Sequence changes in a nanobody modelled against a TetR family regulator

The target, a TetR family transcriptional regulator from Actinomycetes, has the sequence: MPPTRRTHQRPLSHERIVTTALGLLSRVGLPDLTMRALGAELGVQQSALYHHVANKQTLLGAVADAILARRPTRDTTDLELPWQEVVRQCCRDLHAAVTAYPDGADIVMSMWAFGMGGRAPFDELREILGATGLDARGAKTAARTLLHFVYGHAYDEQSHAQAARSGIASDARPESDFDTGLDIILTGVESLVVR

The binder, a nanobody (VHH) of 119 residues, starts as: QVQLQESGGGLVQAGGSLRLSCAASGTDFSSYIMGWYRQAPGKQREWVAGIIASYFRSYADFVKGRFTISRDNAKNTVFLQMNSLKPEDTAVYYCNRIPNFGRRGPDPWGKGTQVTVSS

The predicted pose of the binder on its target:
Amino acid sequence: MPPTRRTHQRPLSHERIVTTALGLLSRVGLPDLTMRALGAELGVQQSALYHHVANKQTLLGAVADAILARRPTRDTTDLELPWQEVVRQCCRDLHAAVTAYPDGADIVMSMWAFGMGGRAPFDELREILGATGLDARGAKTAARTLLHFVYGHAYDEQSHAQAARSGIASDARPESDFDTGLDIILTGVESLVVR
Amino acid sequence: QVQLQESGGGLVQAGGSLRLSCAASGTDFSSYIMGWYRQAPGKQREWVAGIIASYFRSYADFVKGRFTISRDNAKNTVFLQMNSLKPEDTAVYYCNRIPNFGRRGPDPWGKGTQVTVSS
């Protein structure tokens, strides 16, 4: 007997598919997030999903964007914050967003690399860094360097946590060095801004 | 040279809403810190709101909770959503670049857009 549809469910839509995919990701992780599993979760044939998303990679691009959209929009009382603090807050929010979902760092970084999603953090950091007076190439390179650090650090954290849950690693954690690593990179970027 | 075009003003009753737009031409503004300013008759121009990237927003105390600044970098446009308007919000509204982290940006003011709030 297939499950009965619930009276409070919305009609099938791109938004509902992506929201449901996020929920499924949180429960089963990326390897088990399949179009078949998503169809089952929505109570539809997987062929119905393809009317809204062309393929799994397109879905994962939308999932990457949805993960990133859950970052806070920051309000501040003072736009005179040092640019280093603005960048630090952006990177911390990004780190929190991608680590909130199993395999979130992998999804976001991969979809950005494929050009299929996950672009917002790069555009935001490039804009912030451009405002410091770096030229376009410097701002782009600094933004990419920061993102590689954030995603690499998050990926390492998530991989270690998975290994610990599986009994492969005996140590649940080393002390986090995220803030120190971020400060090392910002010191380097600062030397380019002063020029 | 950068050219800034404000639009979206008009006459509205107190409690109403307006959405202002600021279109930029001549160059990509995605790396600028952008702001809205206003000038009532006989008063000095005053800062209203600012935005860094699409991420950090700041507001003058007299508009907090009523106005929202945003930007669409694909359209090279900054917006000001103004809700719960009061007669004291009556002014010409301008957009411009806020000095970037202690750097002075170009300052040519546009013509602005008139907002008139009737009681």

The site comprises a target loop from T73 to P82, helical residues W83, V86, Q89, C90 and D93, and a helical stretch from E124 to T132, followed by G133. It mixes acidic side chains with nonpolar surface. Numbering is sequential along each chain and follows no antibody scheme.

Nothing here is measured in a laboratory: the structures are computed, and each effect is judged from the modelled interface. Every design carries binder mutations and is compared with the parent sequence, the best at that point.

(1) F56→G and S58→T alter CDR2 of the starting sequence, which has no reliable placement on the target and so no assignable contacts. The pair is predicted to weaken binding and is dropped. The mutant's placement is also uncertain, so contacts cannot explain the result.

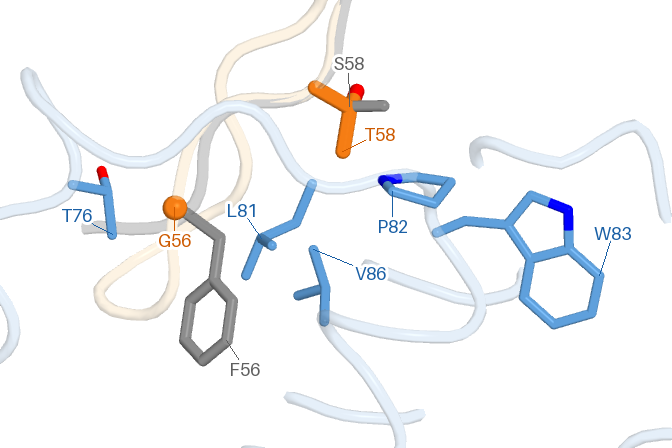
F56→G and S58→T near target T76, L81, W83 and V86, with the old binder laid onto the new pose (old side chains gray, new ones orange, target residues blue). These views use one predicted model apiece and draw its polar contacts as dashes; a bond that most other predictions lack is treated as absent in the text.

(2) A53→L and R57→Y in CDR2 accompany F101→R in CDR3, all at positions without known partners. Predicted binding is weaker, and the starting sequence remains the parent. Neither model is dependable enough to suggest why.

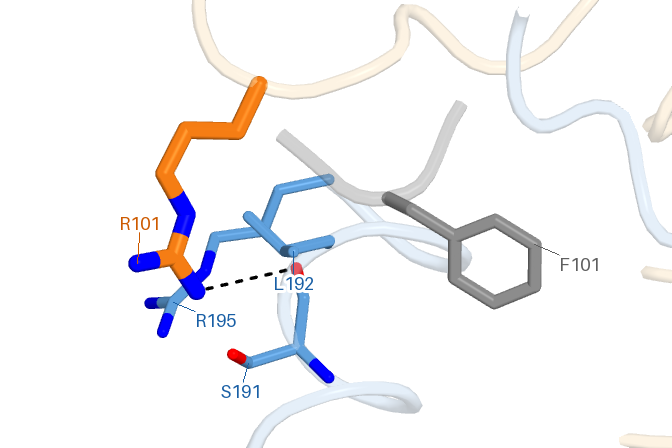
F101→R near target S191, L192 and R195, with the old binder laid onto the new pose.

(3) Y55→F removes a hydroxyl and R57→N a positive charge from CDR2, whose contacts are still undefined. This design is predicted to weaken binding and is set aside, with no trustworthy geometry to interpret.

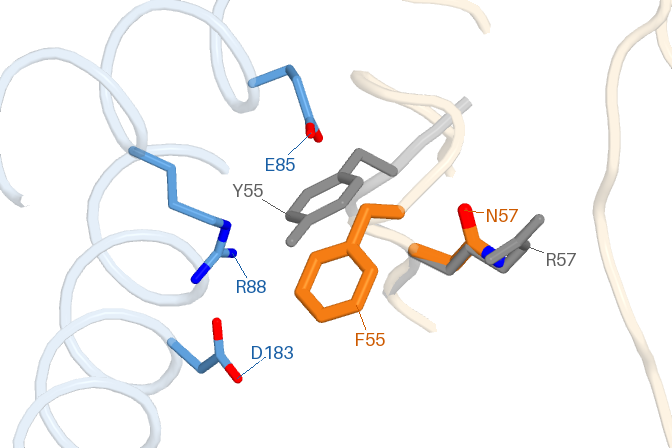
Y55→F and R57→N near target E85, R88 and D183, with the old binder laid onto the new pose.

(4) S58→A in CDR2 and N100→G in CDR3 trim two polar side chains with no established contacts. Together they are predicted to strengthen binding, and the design becomes the parent sequence. The binder now has a defined position, with A58 against target T76 and L79 and G100 grazing target A131. A methyl may suit the leucine better than a hydroxyl does, and glycine may let CDR3 bend more freely, but neither mutation is isolated.

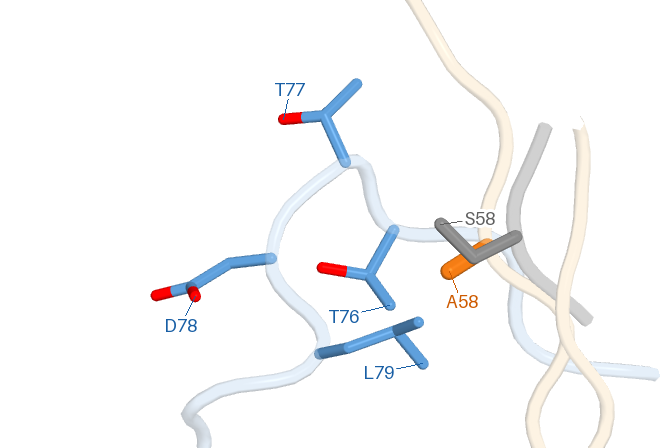
S58→A beside target T76, T77, D78 and L79.

(5) I33→V shortens a CDR1 residue that brushes target A131, Y59→E replaces a CDR2 residue hydrogen-bonded backbone to backbone with target T76, and R103→H changes a CDR3 residue lying against target A131 and T132. Predicted binding falls sharply, and the parent is kept. The mutant has no reliable placement. Glutamate may be repelled by the acidic target loop, and histidine may lack arginine's reach.

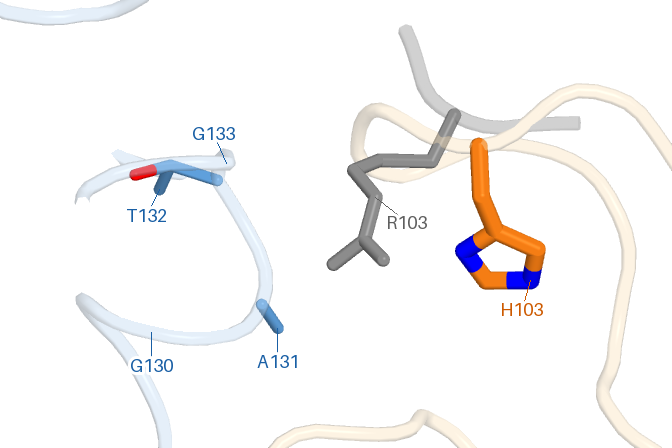
R103→H beside target G130, A131, T132 and G133.

(6) I33→A, A53→S and F56→Y are made together. In the parent, I33 brushes target A131, A53 rests on target E127, and F56 contacts target R74, L81, V86 and Q89. The combination is predicted to strengthen binding greatly, and all three mutations enter the parent sequence. S53 hydrogen-bonds to target E127 and the E124 backbone and contacts I128. Y56 lies against target L79, L81 and V86 and bonds to the backbone of E80 and L81, while A33 has no persistent partner. Elsewhere, the backbones of binder S54 and R57 gain bonds to target E127 and T76 respectively, and A58 reaches target T77. Binder S30 and S31 lose their packing on target E127 and G130, and Y55 its backbone bond with target R74. The added hydroxyls plausibly anchor CDR2 on both sides of the site, although the gain belongs to the mutations jointly.

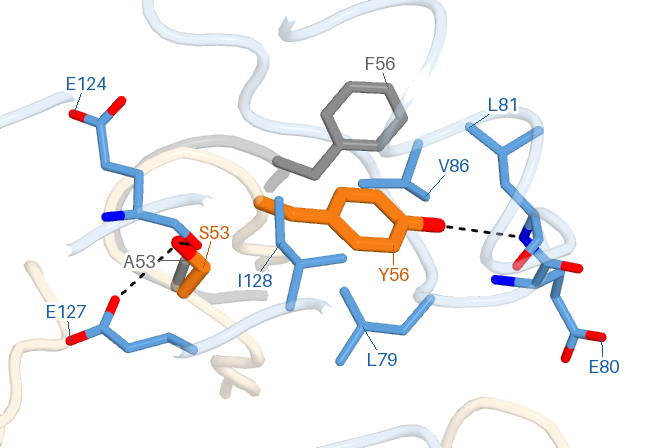
F56→Y and A53→S among target L79, E80, L81, V86, E124, E127 and I128.

(7) S53→T adds a methyl to the serine bonded to target E124 and E127, and A58→S restores a hydroxyl against target T77, D78 and L79. The pair is predicted to weaken binding greatly and is discarded. With the placement now uncertain, the cause can only be inferred: threonine may crowd the helix, or serine may be poorly accommodated beside the leucine.

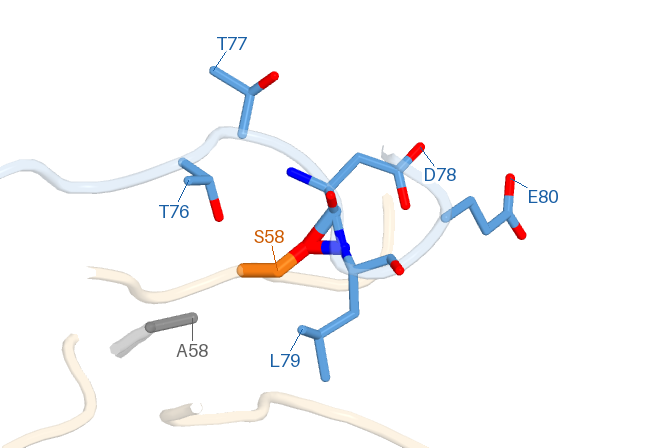
A58→S beside the target loop from T76 to E80.

(8) R57→T and Y59→N replace two residues whose backbones pair with that of target T76. R57 also forms a salt bridge with target D75, on which Y59 rests. Much weaker binding is predicted, so the parent stands. No dependable complex emerges. Backbone bonds can in principle survive substitution, but these side chains may hold CDR2 in register with the target loop.

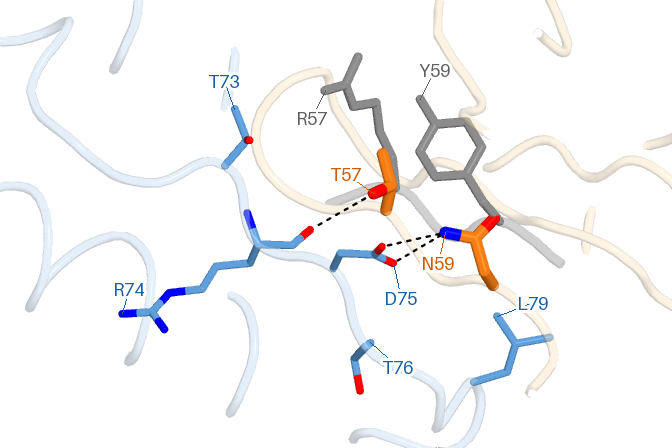
R57→T and Y59→N near target R74, D75, T76 and L79.

(9) I52→T makes a CDR2 contact with target L79 more polar, while S53→N enlarges the residue facing target E124, E127 and I128. The design is expected to bind far more weakly and is not retained. Its position is unresolved. Threonine probably covers the leucine less well, and asparagine may be too long to reproduce serine's hydrogen bonds.

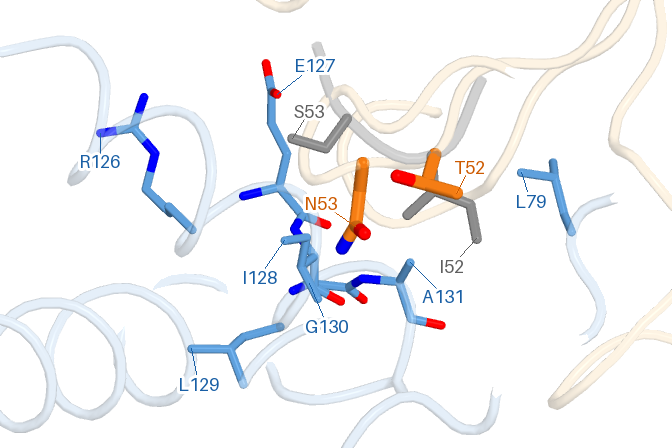
I52→T and S53→N near target L79, E127 and I128, with the variant laid onto the parent's pose.

(10) Y55→F and R103→K are both chemically conservative. Y55 hydrogen-bonds to target R74, D93 and the backbone of Q89 and C90, with packing that extends to E124 and I128; R103 lies on target T132 and G133. The mutations are predicted to weaken binding severely and are dropped. The binder is no longer reliably placed. Loss of the tyrosine hydroxyl is a likely cause, since phenylalanine's side chain cannot make such bonds, though lysine may also substitute poorly for the flat guanidinium group.

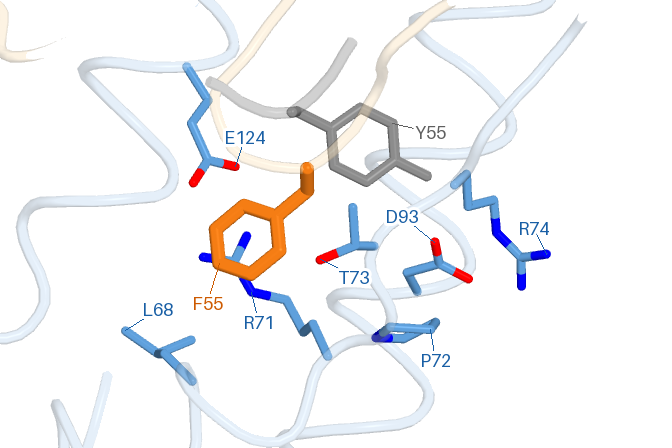
Y55→F near target T73, R74, D93 and E124.

(11) Y56→T removes the ring that lies on target L79, L81 and V86, and A58→S changes the contact with target T77 to L79. A large loss of predicted binding leaves the parent unchanged. No new contacts can be trusted, but threonine seems too short to cover the nonpolar patch and reach the target backbone at E80 and L81. A58→S, shared with design 7, may also contribute.

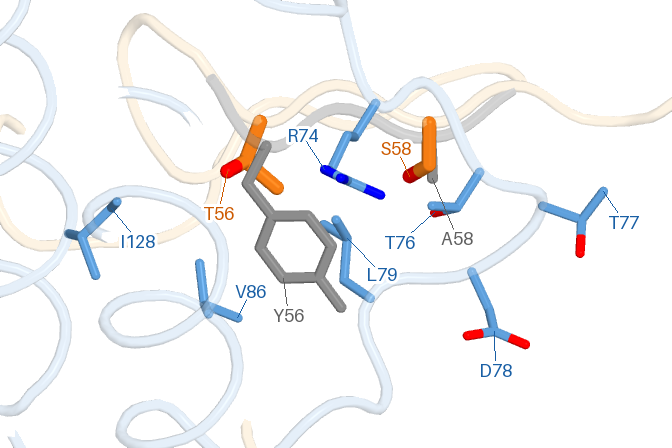
Y56→T and A58→S near target T77, D78, L79 and V86, with the variant laid onto the parent's pose.

(12) S53→A, S54→A and Y55→I strip three consecutive hydroxyls. Both serines bond to target E127, S54 through its backbone, and Y55 links target R74 and D93. Binding is predicted to be far weaker, and the design is rejected. It has no settled position, plausibly because the side-chain hydrogen bonds at 53 and 55 are removed along with the aromatic ring.

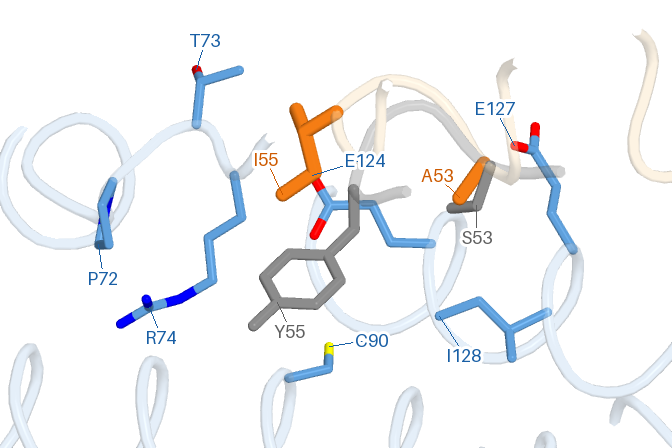
Y55→I and S53→A near target R74, C90, E124, E127 and I128.

(13) I98→L and R103→L alter CDR3, where I98 lightly touches target L79 and R103 covers target T132 and G133. The pair is predicted to weaken binding greatly and is not carried forward. The complex remains defined: L98 keeps the marginal contact, whereas L103 has no consistent partner. This points to the loss of arginine's packing at the helix end, although an internal effect of L98 is possible.

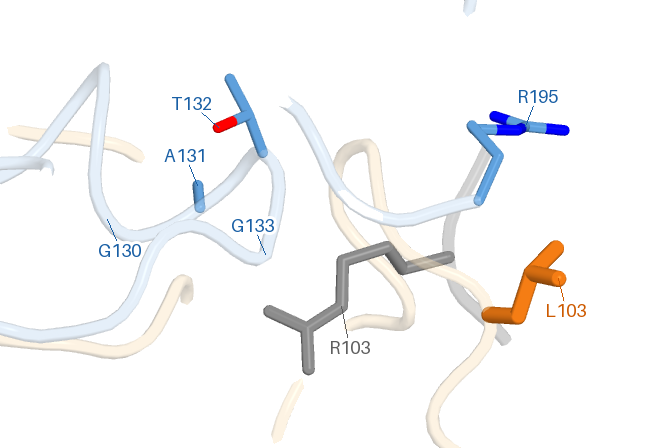
R103→L near target A131, T132, G133 and R195.

(14) S31→A changes a CDR1 residue skimming target G130 and A131, S53→D a hydrogen-bond partner of target E124 and E127, and Y59→H the ring on target D75. Predicted binding drops steeply, and the parent is retained. The model gives no firm placement. Repulsion between the new aspartate and the two target glutamates is a reasonable, unisolated explanation.

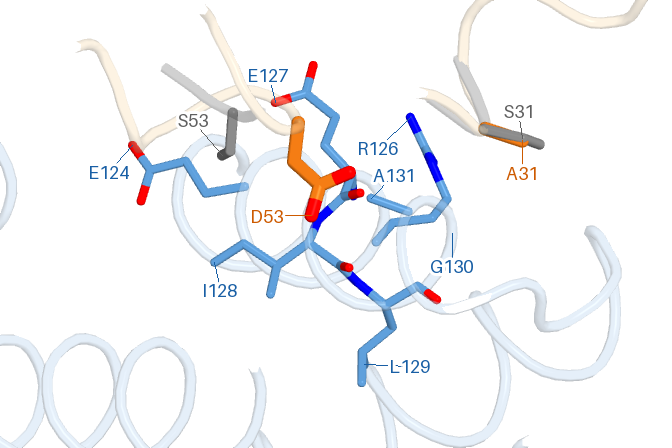
S53→D and S31→A near target E124, E127, G130 and A131, with the variant laid onto the parent's pose.

(15) S31→F adds bulk at the light contact with target G130 and A131, and Y55→G deletes the side chain lodged among target R74, C90, D93 and I128. These mutations are predicted to weaken binding greatly and are abandoned. The complex becomes uncertain. Glycine presumably leaves the tyrosine's pocket empty, and the effect of F31 cannot be separated from that loss.

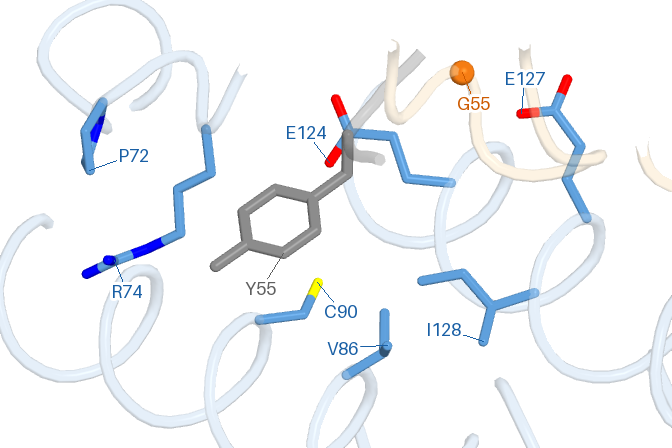
Y55→G near target R74, V86, C90, E124 and I128, with the variant laid onto the parent's pose.

(16) S31→N and G100→K enlarge two residues at the rim, both just touching target A131 and S31 also target G130. The prediction is for much weaker binding, so neither is kept. N31 retains the light contacts and K100 reaches target G133, but binder F101 loses its packing on target P82 and I128, and binder S54 its backbone bond to target E127. Lysine may shift CDR3, gaining a peripheral contact at the expense of central ones.

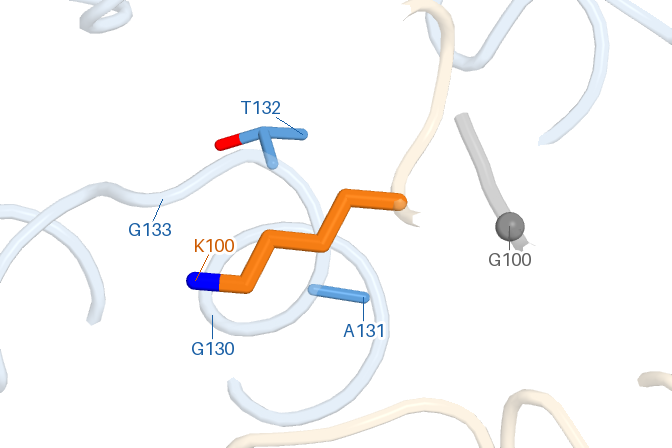
G100→K beside target G130, A131, T132 and G133.

(17) R57→K preserves the charge that pairs with target D75, while R103→F puts a ring in place of the arginine on target T132 and G133. Modelled binding weakens greatly, and the parent stays. Without a credible placement, it is unclear whether lysine misses the salt-bridge geometry, phenylalanine fits the helix end poorly, or both.

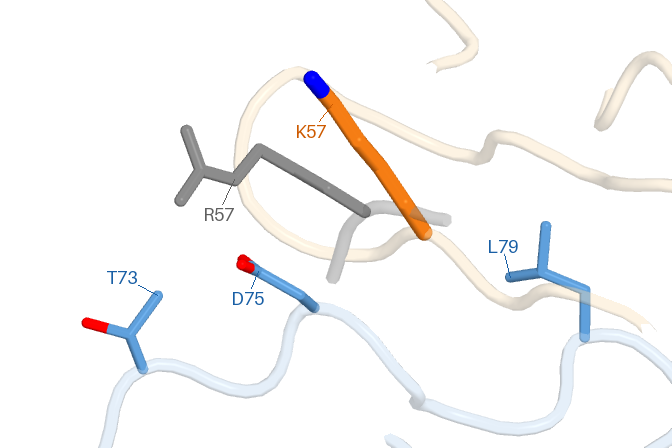
R57→K near target T73, D75 and L79.

(18) Y56→V, Y59→K and F101→M remove three rings. Y56 contacts target L79, L81 and V86, Y59 rests on target D75, and F101 sits among target P82, W83, V86, I128, A131 and T132. The design is predicted to weaken binding by a wide margin and is discarded. Its placement is unreliable, perhaps because small or flexible side chains cannot replace the broad, rigid aromatic surfaces.

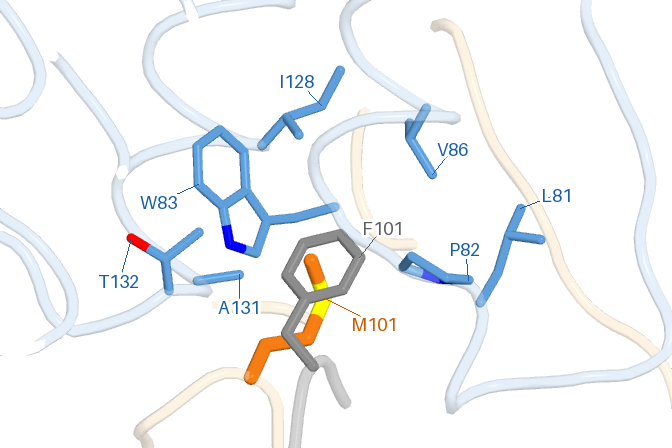
F101→M among target P82, W83, V86, I128, A131 and T132.

The best sequence overall is design 6, which carries I33→A, A53→S, F56→Y, S58→A and N100→G. Its interface is modelled with confidence, and it is predicted to bind far more strongly than the start. Its sequence is: QVQLQESGGGLVQAGGSLRLSCAASGTDFSSYAMGWYRQAPGKQREWVAGIISSYYRAYADFVKGRFTISRDNAKNTVFLQMNSLKPEDTAVYYCNRIPGFGRRGPDPWGKGTQVTVSS

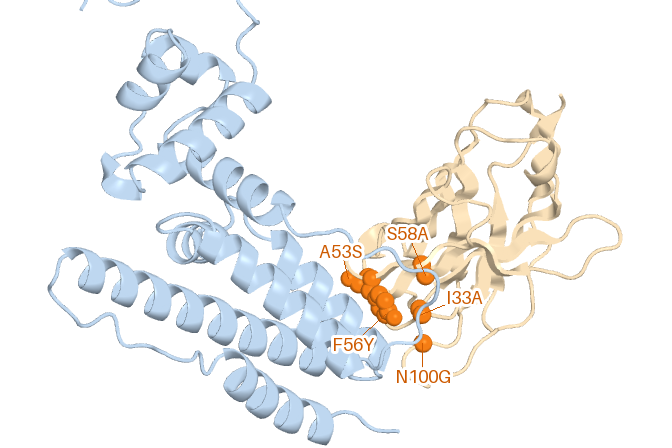
The final complex, with the target pale blue, the binder pale orange and side chains that differ from the start as orange spheres.

The predictions favor an interface carried mainly by CDR2. Binder position 53 suits a small hydrogen-bond donor, serine, against target E124 and E127. Positions 55 and 56 suit tyrosines, which combine packing with hydrogen bonds, the first to target R74 and D93 and the second to the backbone of target E80 and L81. Along the target loop, the models favor arginine at 57 and tyrosine at 59 beside D75, with nonpolar isoleucine at 52 and alanine at 58 against L79. In CDR3 they favor glycine at 100, phenylalanine at 101 in the nonpolar patch between the helices, and arginine at 103 over target T132 and G133. Framework W47 and N73 add contacts with target T77 and E127 but are untested.

The predictions disfavor larger or acidic residues at binder position 53, loss of the hydroxyl at 55, loss of the rings at 55, 56, 59 or 101, a polar residue at 58, a long side chain at 100, and replacement of either arginine, even by lysine. Because every design changes several residues, each of these preferences is an inference from combined mutations.